Student: A tyrosine stands on a helix at this site on the target, a cyclodeaminase/cyclohydrolase family protein from Tissierellia.

The target's sequence is: MLIDQKLTEYLENAKRPEPLPGGGSVSAYVGALGAALNIMVYELSVGKKSYEALPEETRKEIVEGVDSLNKIIEDLKPLVDEDSKSFDAVLDAYKLPKETEEEKAARSEAIQKGFIHALKVPLRIAELCVEALDLVETFAKNGNIHAITDVGCGVLMLATGAEGALFNVYINLKSIKDEQARAEYNKEADALLKTARELRDGYLHIVYERLENE

The starting minibinder, 64 residues long, is: RTVEELRRVVEYYELMIEIIQEHKAEAEAAGNDEEAEDLAAELEQYRQLLEEYQRRLKEAERRQ

Structure prediction before any mutation:
């Protein structure tokens, strides 16, 4: 399992001309790290005067955000490995018989289903990264000033995880012949990309304002 | 890399070569010379990778 490798081994493997790991796997892990840094900010905030002075509803929102970020991390972890296997359905489909017209048609259908499967893994990575970004607002506004740079770092990692995964969605979309399906996935990918970039820029603005004024 | 991991990489390159050969033949039949040339270059790249990884696999199997 890639997720069980030492960090140095994962890094060395990422440099190779092999799909083990690729950019989607890296994006899933980077996204999980970004989520983890925001949880660390909570851990550094709890018990401080500034945190205890927050409205009870705000503290509840932060705790619920931590619970959600932990779930997102657990969902991202298996995708580190699942990304490296996501193309197997396409490869298996290419092995199918192609001697008769019926066989060629079945093979073509299996190849298309394979590409749809292959794009869904990085699409899920991007979705999870954006879901995590949606949770960061309360951490950026209310988190401990001494850990605000970890919010900023986490925002950069989550946005990178989302957009990095979306490259794999876009490249796989080029192989989808069904125009309606391609348009629907492309619309979803574009919406995720726009949201990731907007949240990143908005939260980085908050982080820099707090660094300057607090 | 384990022997099993290297076998998977070799299989991946073998399949990619077959896929690219098929697409190149289709491009040639359609008269799309630019696409066929691009696929020929890609095919050569995968053949070089396959040769390198077959060598690594043979070395790893000898150590096993």
């Amino acid at each position: 399992m890639l997720i069980d490798q030492k960090l140095t081994e994962y890094l060395e493997n990422a440099k190779r001309p092999e799909p083990l790991p690729g950019g989607g796997s890296v994006s899933a892990y980077v996204g999980a790290l970004g989520a983890a840094l925001n949880i660390m900010v909570y851990e550094l905030s709890v018990g401080k005067k500034s945190y205890e002075a927050l409205p009870e509803e705000t503290r509840k929102e932060i705790v619920e955000g931590v619970d959600s970020l932990n779930k997102i991390i657990e969902d991202l972890k298996p995708l580190v490995d699942e990304d490296s296997k996501s193309f197997d359905a396409v490869l298996d489909a290419y092995k199918l018989p192609k001697e008769t017209e019926e066989e060629k048609a079945a093979r073509s259908e299996a190849i298309q289903k394979g590409f749809i499967h292959a794009l869904k893994v990085p699409l899920r990575i991007a979705e999870l990264c954006v879901e995590a970004l949606d949770l960061v607002e309360t951490f950026a506004k209310n988190g401990n000033i001494h850990a605000i740079t970890d919010v900023g770092c986490g925002v950069l990692m989550l946005a990178t995880g989302a957009e990095g995964a979306l490259f794999n969605v876009y490249i796989n979309l080029k192989s989808i012949k069904d125009e309606q399906a391609r348009a629907e996935y492309n619309k979803e990918a574009d919406a995720l990309l726009k949201t990731a970039r907007e949240l990143r820029d908005g939260y980085l603005h908050i982080v820099y304002e707090r660094l300057e004024n607090e | 890399r384990t022997v099993e991991e290297l076998r998977r990489v070799v299989e991946y390159y073998e399949l990619m070569i077959e896929i690219i050969q098929e697409h190149k033949a289709e491009a040639e039949a359609a008269g799309n010379d630019e696409e066929a040339e691009d696929l020929a270059a890609e095919l050569e790249q995968y053949r070089q990778l396959l040769e390198e990884y077959q060598r690594r696999l043979k070395e790893a199997e000898r150590r096993q």

Tutor: Every structure and binding change we discuss is a computational prediction, not an observation.

Student: The starting binder has no reliable pose, so its contacts are unknown. Should I expect Y13N, L15E, M16I and I19Q, together in its first helix, to leave binding intact or change it?

Tutor: Change it, for the worse, the prediction says. This mutant has no dependable pose either, so contacts cannot explain the decline. The start remains our working design.

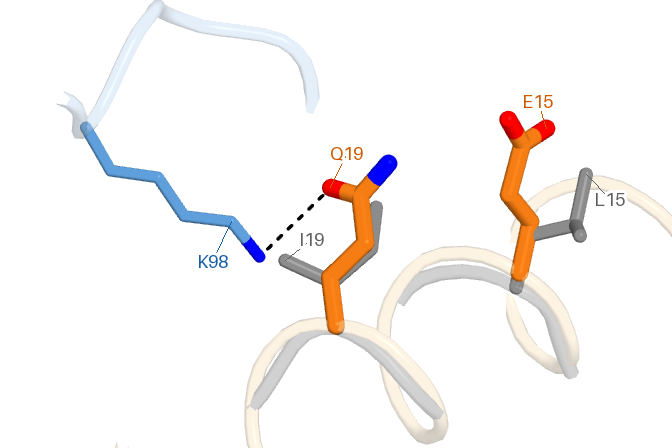
Binder mutations I19Q and L15E with target K98, the old binder overlaid on the new pose, showing old side chains in gray, new ones in orange and target residues in blue. Here and below, any dashes link polar atoms that lie close in one sampled model; the text follows the consensus of the predictions, so the two can differ.

Student: R1K changes a binder loop residue with no known partners. Is predicted binding stronger or weaker?

Tutor: Neither; about equal. Lysine keeps the positive charge and the placement stays uncertain, so we keep R1.

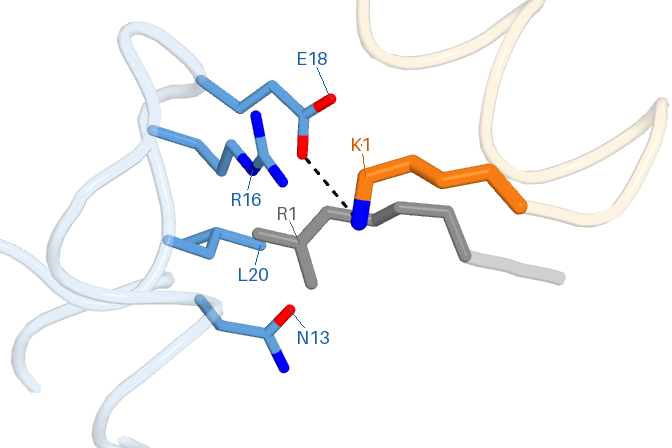
Binder mutation R1K with target N13, R16, E18 and L20.

Student: L15V shortens a first-helix side chain, also without known contacts. Does it make a better or a worse binder?

Tutor: A far better binder, as modelled. A credible pose appears, with V15 against target L91 and Y94. The compact valine probably fits this hydrophobic surface where leucine is too long. This becomes the working design.

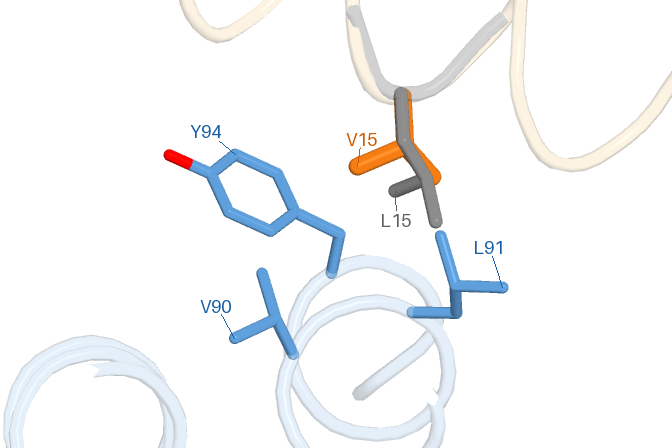
Binder mutation L15V with target V90, L91 and Y94, the old binder overlaid on the new pose.

Student: Binder Y12 rests on target P19 and F87, and binder L49 on target P17. Binder E18 and E22 both touch target Y94, the former also making salt bridges to target K98 and R107, the latter hydrogen-bonding to that tyrosine. Does combining Y12H, E18Y, E22Q and L49F impair binding?

Tutor: Yes, predicted binding is severely impaired, and the pose becomes uncertain again. Lost packing and charge pairing may both contribute, but no single mutation can be blamed. None is kept.

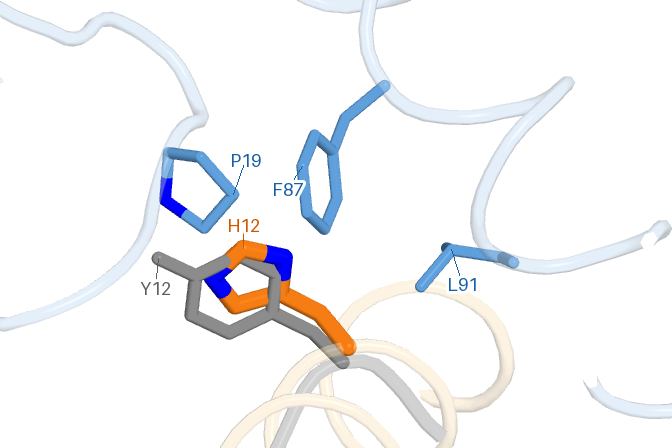
Binder mutation Y12H with target P19, F87 and L91.

Student: R8, in the binder's first helix, forms a salt bridge with target D88. Does R8H enhance binding?

Tutor: No, computed binding is essentially unaltered. Histidine only grazes target P19, L20, D88 and L91, which suggests the bridge adds little overall. R8 stays.

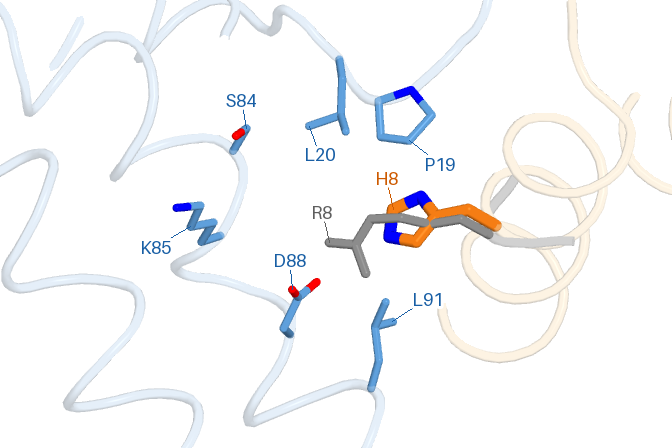
Binder mutation R8H with target P19, L20, S84, K85, D88 and L91.

Student: Does R8N, replacing that same partner of target D88, favour or disfavour binding?

Tutor: It does neither in the model. Asparagine finds no lasting contact, while binder R1 gains a hydrogen bond to target N13. The bridge again looks dispensable, perhaps because water competes for exposed charges. The working design is unchanged.

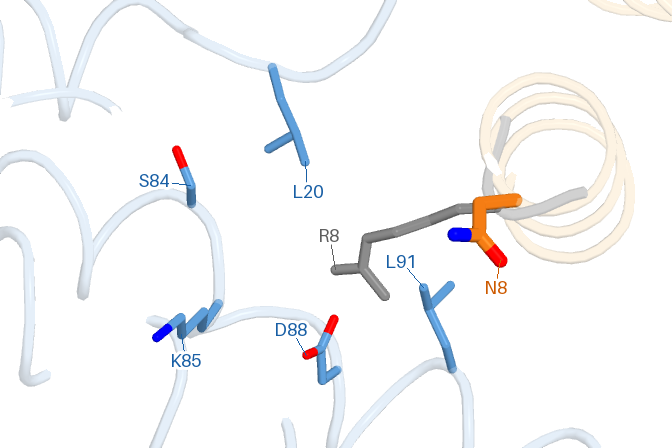
Binder mutation R8N with target L20, S84, K85, D88 and L91.

Student: Should I expect Y12W, enlarging the first-helix ring that lies on target P19 and F87, to leave binding intact or change it?

Tutor: Expect it to leave binding intact. Tryptophan keeps both contacts and reaches target L91 without clear benefit. Tyrosine apparently covers enough of this patch, and it stays.

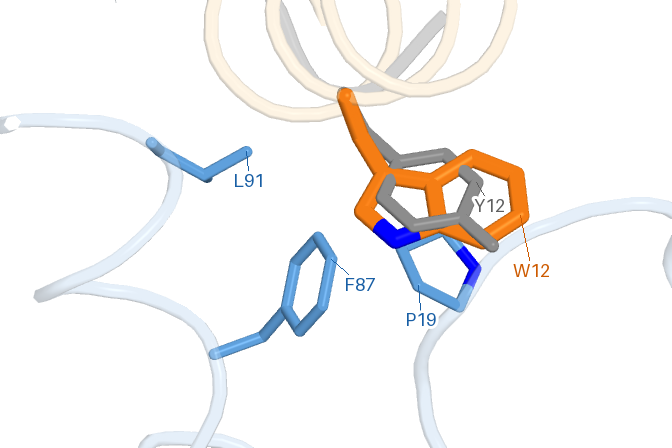
Binder mutation Y12W with target P19, F87 and L91.

Student: R8Y puts an aromatic ring in place of the arginine paired with target D88. Stronger or weaker?

Tutor: Stronger, by prediction. Y8 hydrogen-bonds to target D88 and lies against target L20 and L91. Since histidine and asparagine bring no gain, the likely advantage is a ring that reaches the leucines while retaining a polar link. Y8 joins the working design.

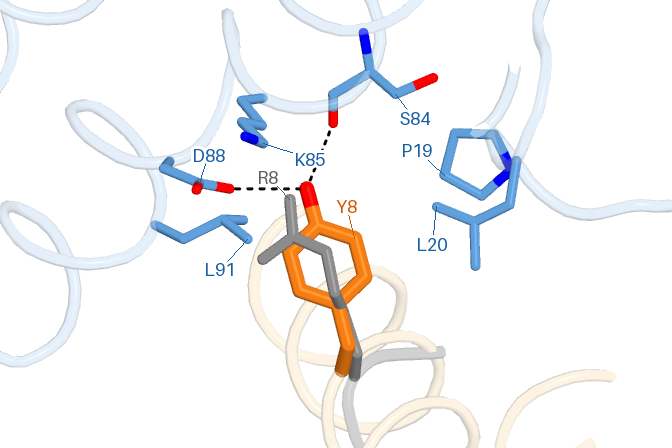
Binder mutation R8Y with target P19, L20, S84, K85, D88 and L91.

Student: Binder V15 sits against target L91 and Y94. Could you assess whether V15A makes a better or a worse binder?

Tutor: A worse binder, in the model. Alanine touches target Y94 but loses L91, and binder E22 stops packing against that tyrosine. Alanine seems too small here, as leucine seems too large, so valine stays.

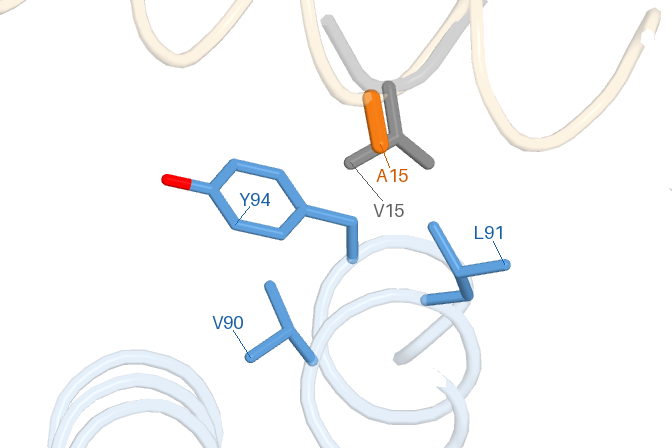
Binder mutation V15A with target V90, L91 and Y94.

Student: Binder R1 pairs with target E18 and hydrogen-bonds to the target's L20 backbone, but lies near the like-charged target R16. Binder V9 touches target E18. The binder's own E18 meets target Y94, K98 and R107, while its second-helix Q48 has no regular partner. Does combining R1S, V9T, E18Q and Q48G impair binding?

Tutor: No, it improves predicted binding. S1 hydrogen-bonds to target R16 and E18, and T9 contacts target E18 and P19. Q18 stays on target Y94 and hydrogen-bonds to target R107, while G48 remains unengaged. Binder E5 gains a salt bridge to target R16, and binder L49 leaves target P17. Relief of repulsion near that arginine may help, though no mutation is isolated. All four carry forward.

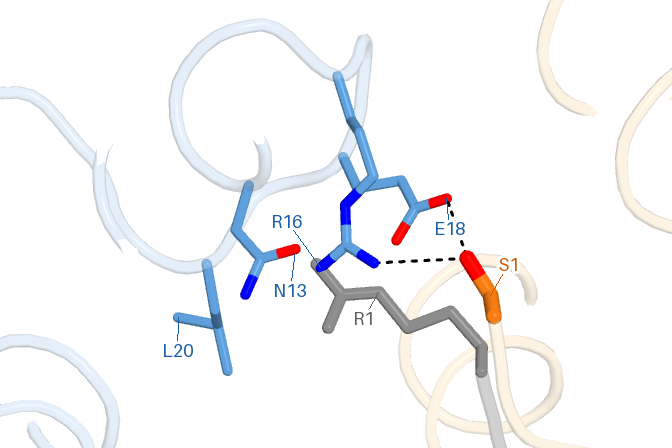
Binder mutation R1S with target N13, R16, E18 and L20.

Student: Binder Y8 now contacts target P19, L20, L91 and D88. Nearby, binder E11 touches target L91 and forms a salt bridge with target K95, though close to the target's acidic D92. Does Y8N with E11P enhance binding?

Tutor: No, it reduces computed binding. Neither new residue holds a contact, and binder Y53 loses its hydrogen bond to target E18. Lost packing and charge pairing could explain this, and proline may also distort the helix. We keep neither.

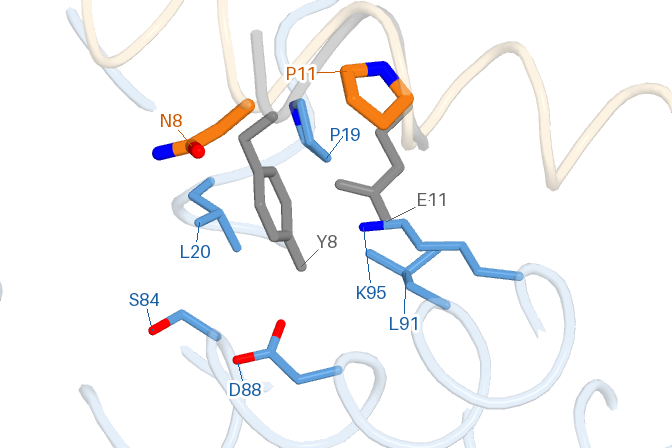
Binder mutations Y8N and E11P with target P19, L20, S84, D88, L91 and K95.

Student: Along the first helix, binder E5 and E11 pair with target R16 and K95 respectively. Binder I19 nestles against target F87, Y94 and F115, and binder H23 hydrogen-bonds to target S175. Does combining E5N, E11M, I19M and H23Q favour or disfavour binding?

Tutor: It strongly disfavours binding in the prediction. N5 and Q23 have no stable partners, M11 retains only target L91, and M19 only target Y94. Binder S1 loses its hydrogen bonds, and binder Q18 trades target R107 for the Y94 backbone. New contacts from binder Y12 to target L91 and binder E22 to target K98 evidently cannot compensate. The damage is probably shared, and the working design stands.

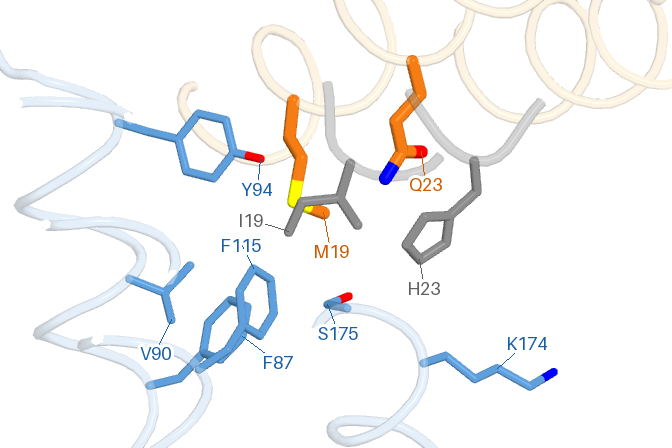
Binder mutations I19M and H23Q with target F87, V90, Y94, F115, K174 and S175.

Student: E11W and I19V replace the partner of target K95 and the isoleucine among those aromatic rings. Should I expect binding to stay intact or change?

Tutor: Expect a large change for the worse. W11 lies on target D88 and L91, and V19 reaches only target Y94. Binder S1 and E5 lose target R16, and binder Y8 loses target L91, despite added packing by binder Y8, Y12 and V15. Both mutants altering positions 11 and 19 together lose the bridge to target K95 and position 19's reach to target F87 and F115, so either loss could matter. Neither mutation is kept.

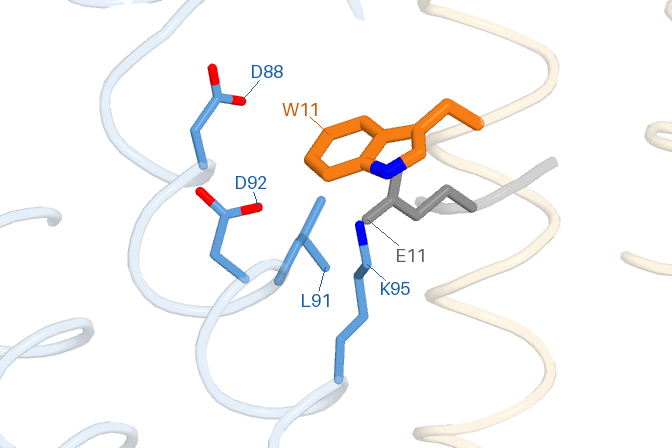
Binder mutation E11W with target D88, L91, D92 and K95.

Student: Further along that helix, binder E22 leans on and hydrogen-bonds to target Y94, while binder E26 just brushes target K177. With E22L and E26H, is binding stronger or weaker?

Tutor: Weaker, as computed. Neither replacement maintains a contact. Losing the bond to the tyrosine is a plausible cause, as is losing negative charge near the lysine. Both glutamates stay.

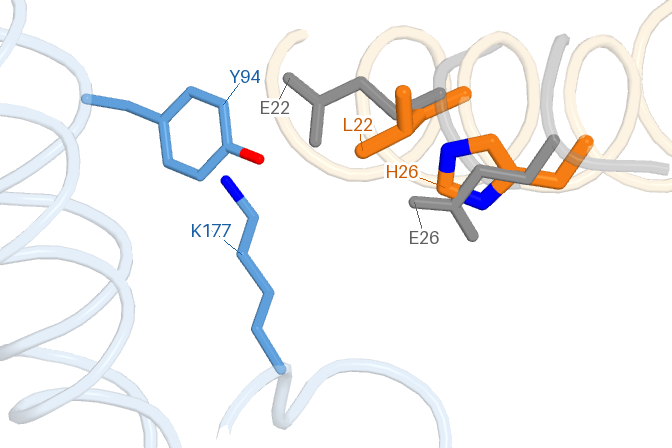
Binder mutations E22L and E26H with target Y94 and K177.

Student: E52, in the binder's second helix, has no consistent target contact. Does E52R make a better or a worse binder?

Tutor: Neither; it is predicted to stay comparable. R52 skims target P17, and binder R56 gains a salt bridge to target E18, apparently worth little by itself. The working design is unchanged.

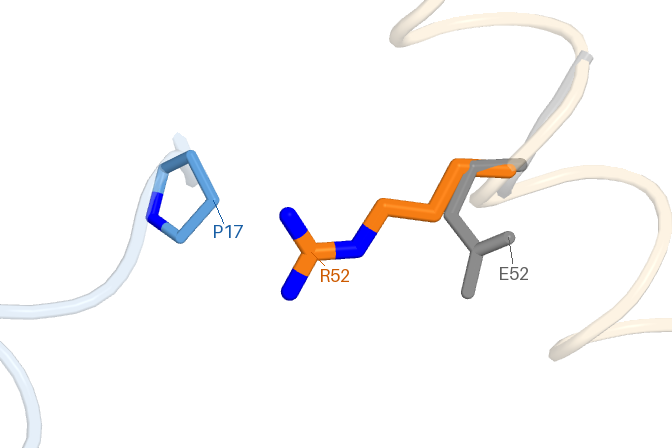
Binder mutation E52R with target P17.

Student: Its neighbour, binder Y53, rests against target P17 and E18 and hydrogen-bonds to the latter. Does E52R together with Y53H impair binding?

Tutor: No, it improves modelled binding. H53 sits on target P17 and hydrogen-bonds to its backbone, while binder R52 and R56 behave as with E52R alone. That comparison points to Y53H, at least alongside R52, perhaps because the smaller ring places a donor near the backbone carbonyl. Both are kept.

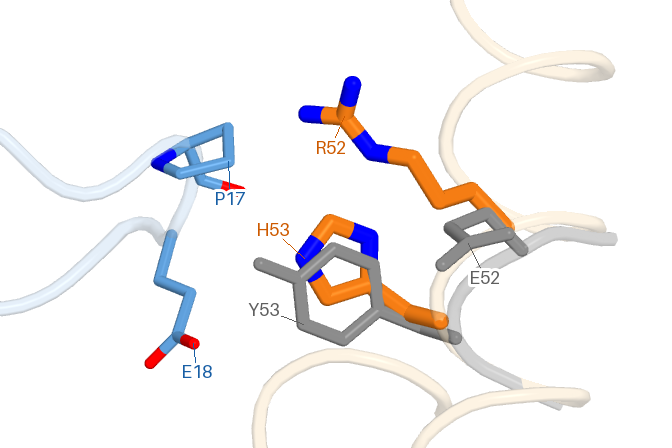
Binder mutations Y53H and E52R with target P17 and E18.

Student: Which design comes out best overall?

Tutor: The one carrying R1S, R8Y, V9T, L15V, E18Q, Q48G, E52R and Y53H. It has a confidently modelled interface and is predicted to bind far better than the start.

Its sequence is: STVEELRYTVEYYEVMIQIIQEHKAEAEAAGNDEEAEDLAAELEQYRGLLERHQRRLKEAERRQ

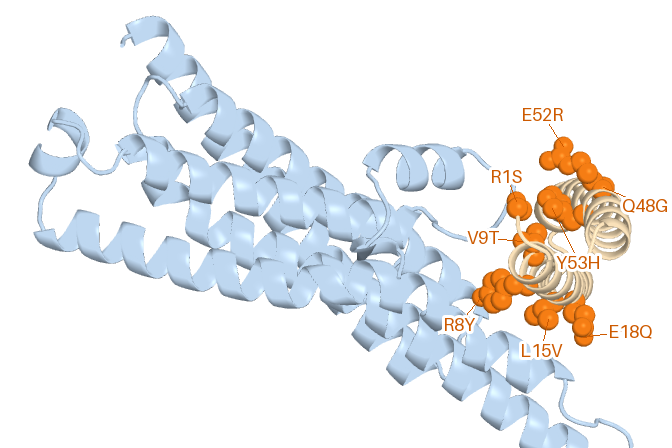
The whole final complex, with the target pale blue, the binder pale orange and side chains that differ from the start as orange spheres.

Student: So what does this target want from a binder?

Tutor: The predictions favour a helix fitted to the hydrophobic surface around target F87, L91 and Y94. The clearest preferences are valine at binder position 15, over leucine or alanine, and tyrosine at 8, combining packing with a bond to target D88. Position 12 accepts tyrosine or tryptophan. M16 and I19 cover target F87, though the case for isoleucine rests on combined mutations.

Around that core, also on evidence from combinations, they favour polar partners: binder S1 and E5 for target R16, binder E11 for target K95, binder Q18 for target R107, binder E22 for target Y94, and binder H23 for target S175. On the second helix they prefer H53, alongside R52, against target P17.

They suggest avoiding proline within the contact helix, positive charge beside target R16, and mutations that give up polar links while thinning the packing on the target's aromatic rings.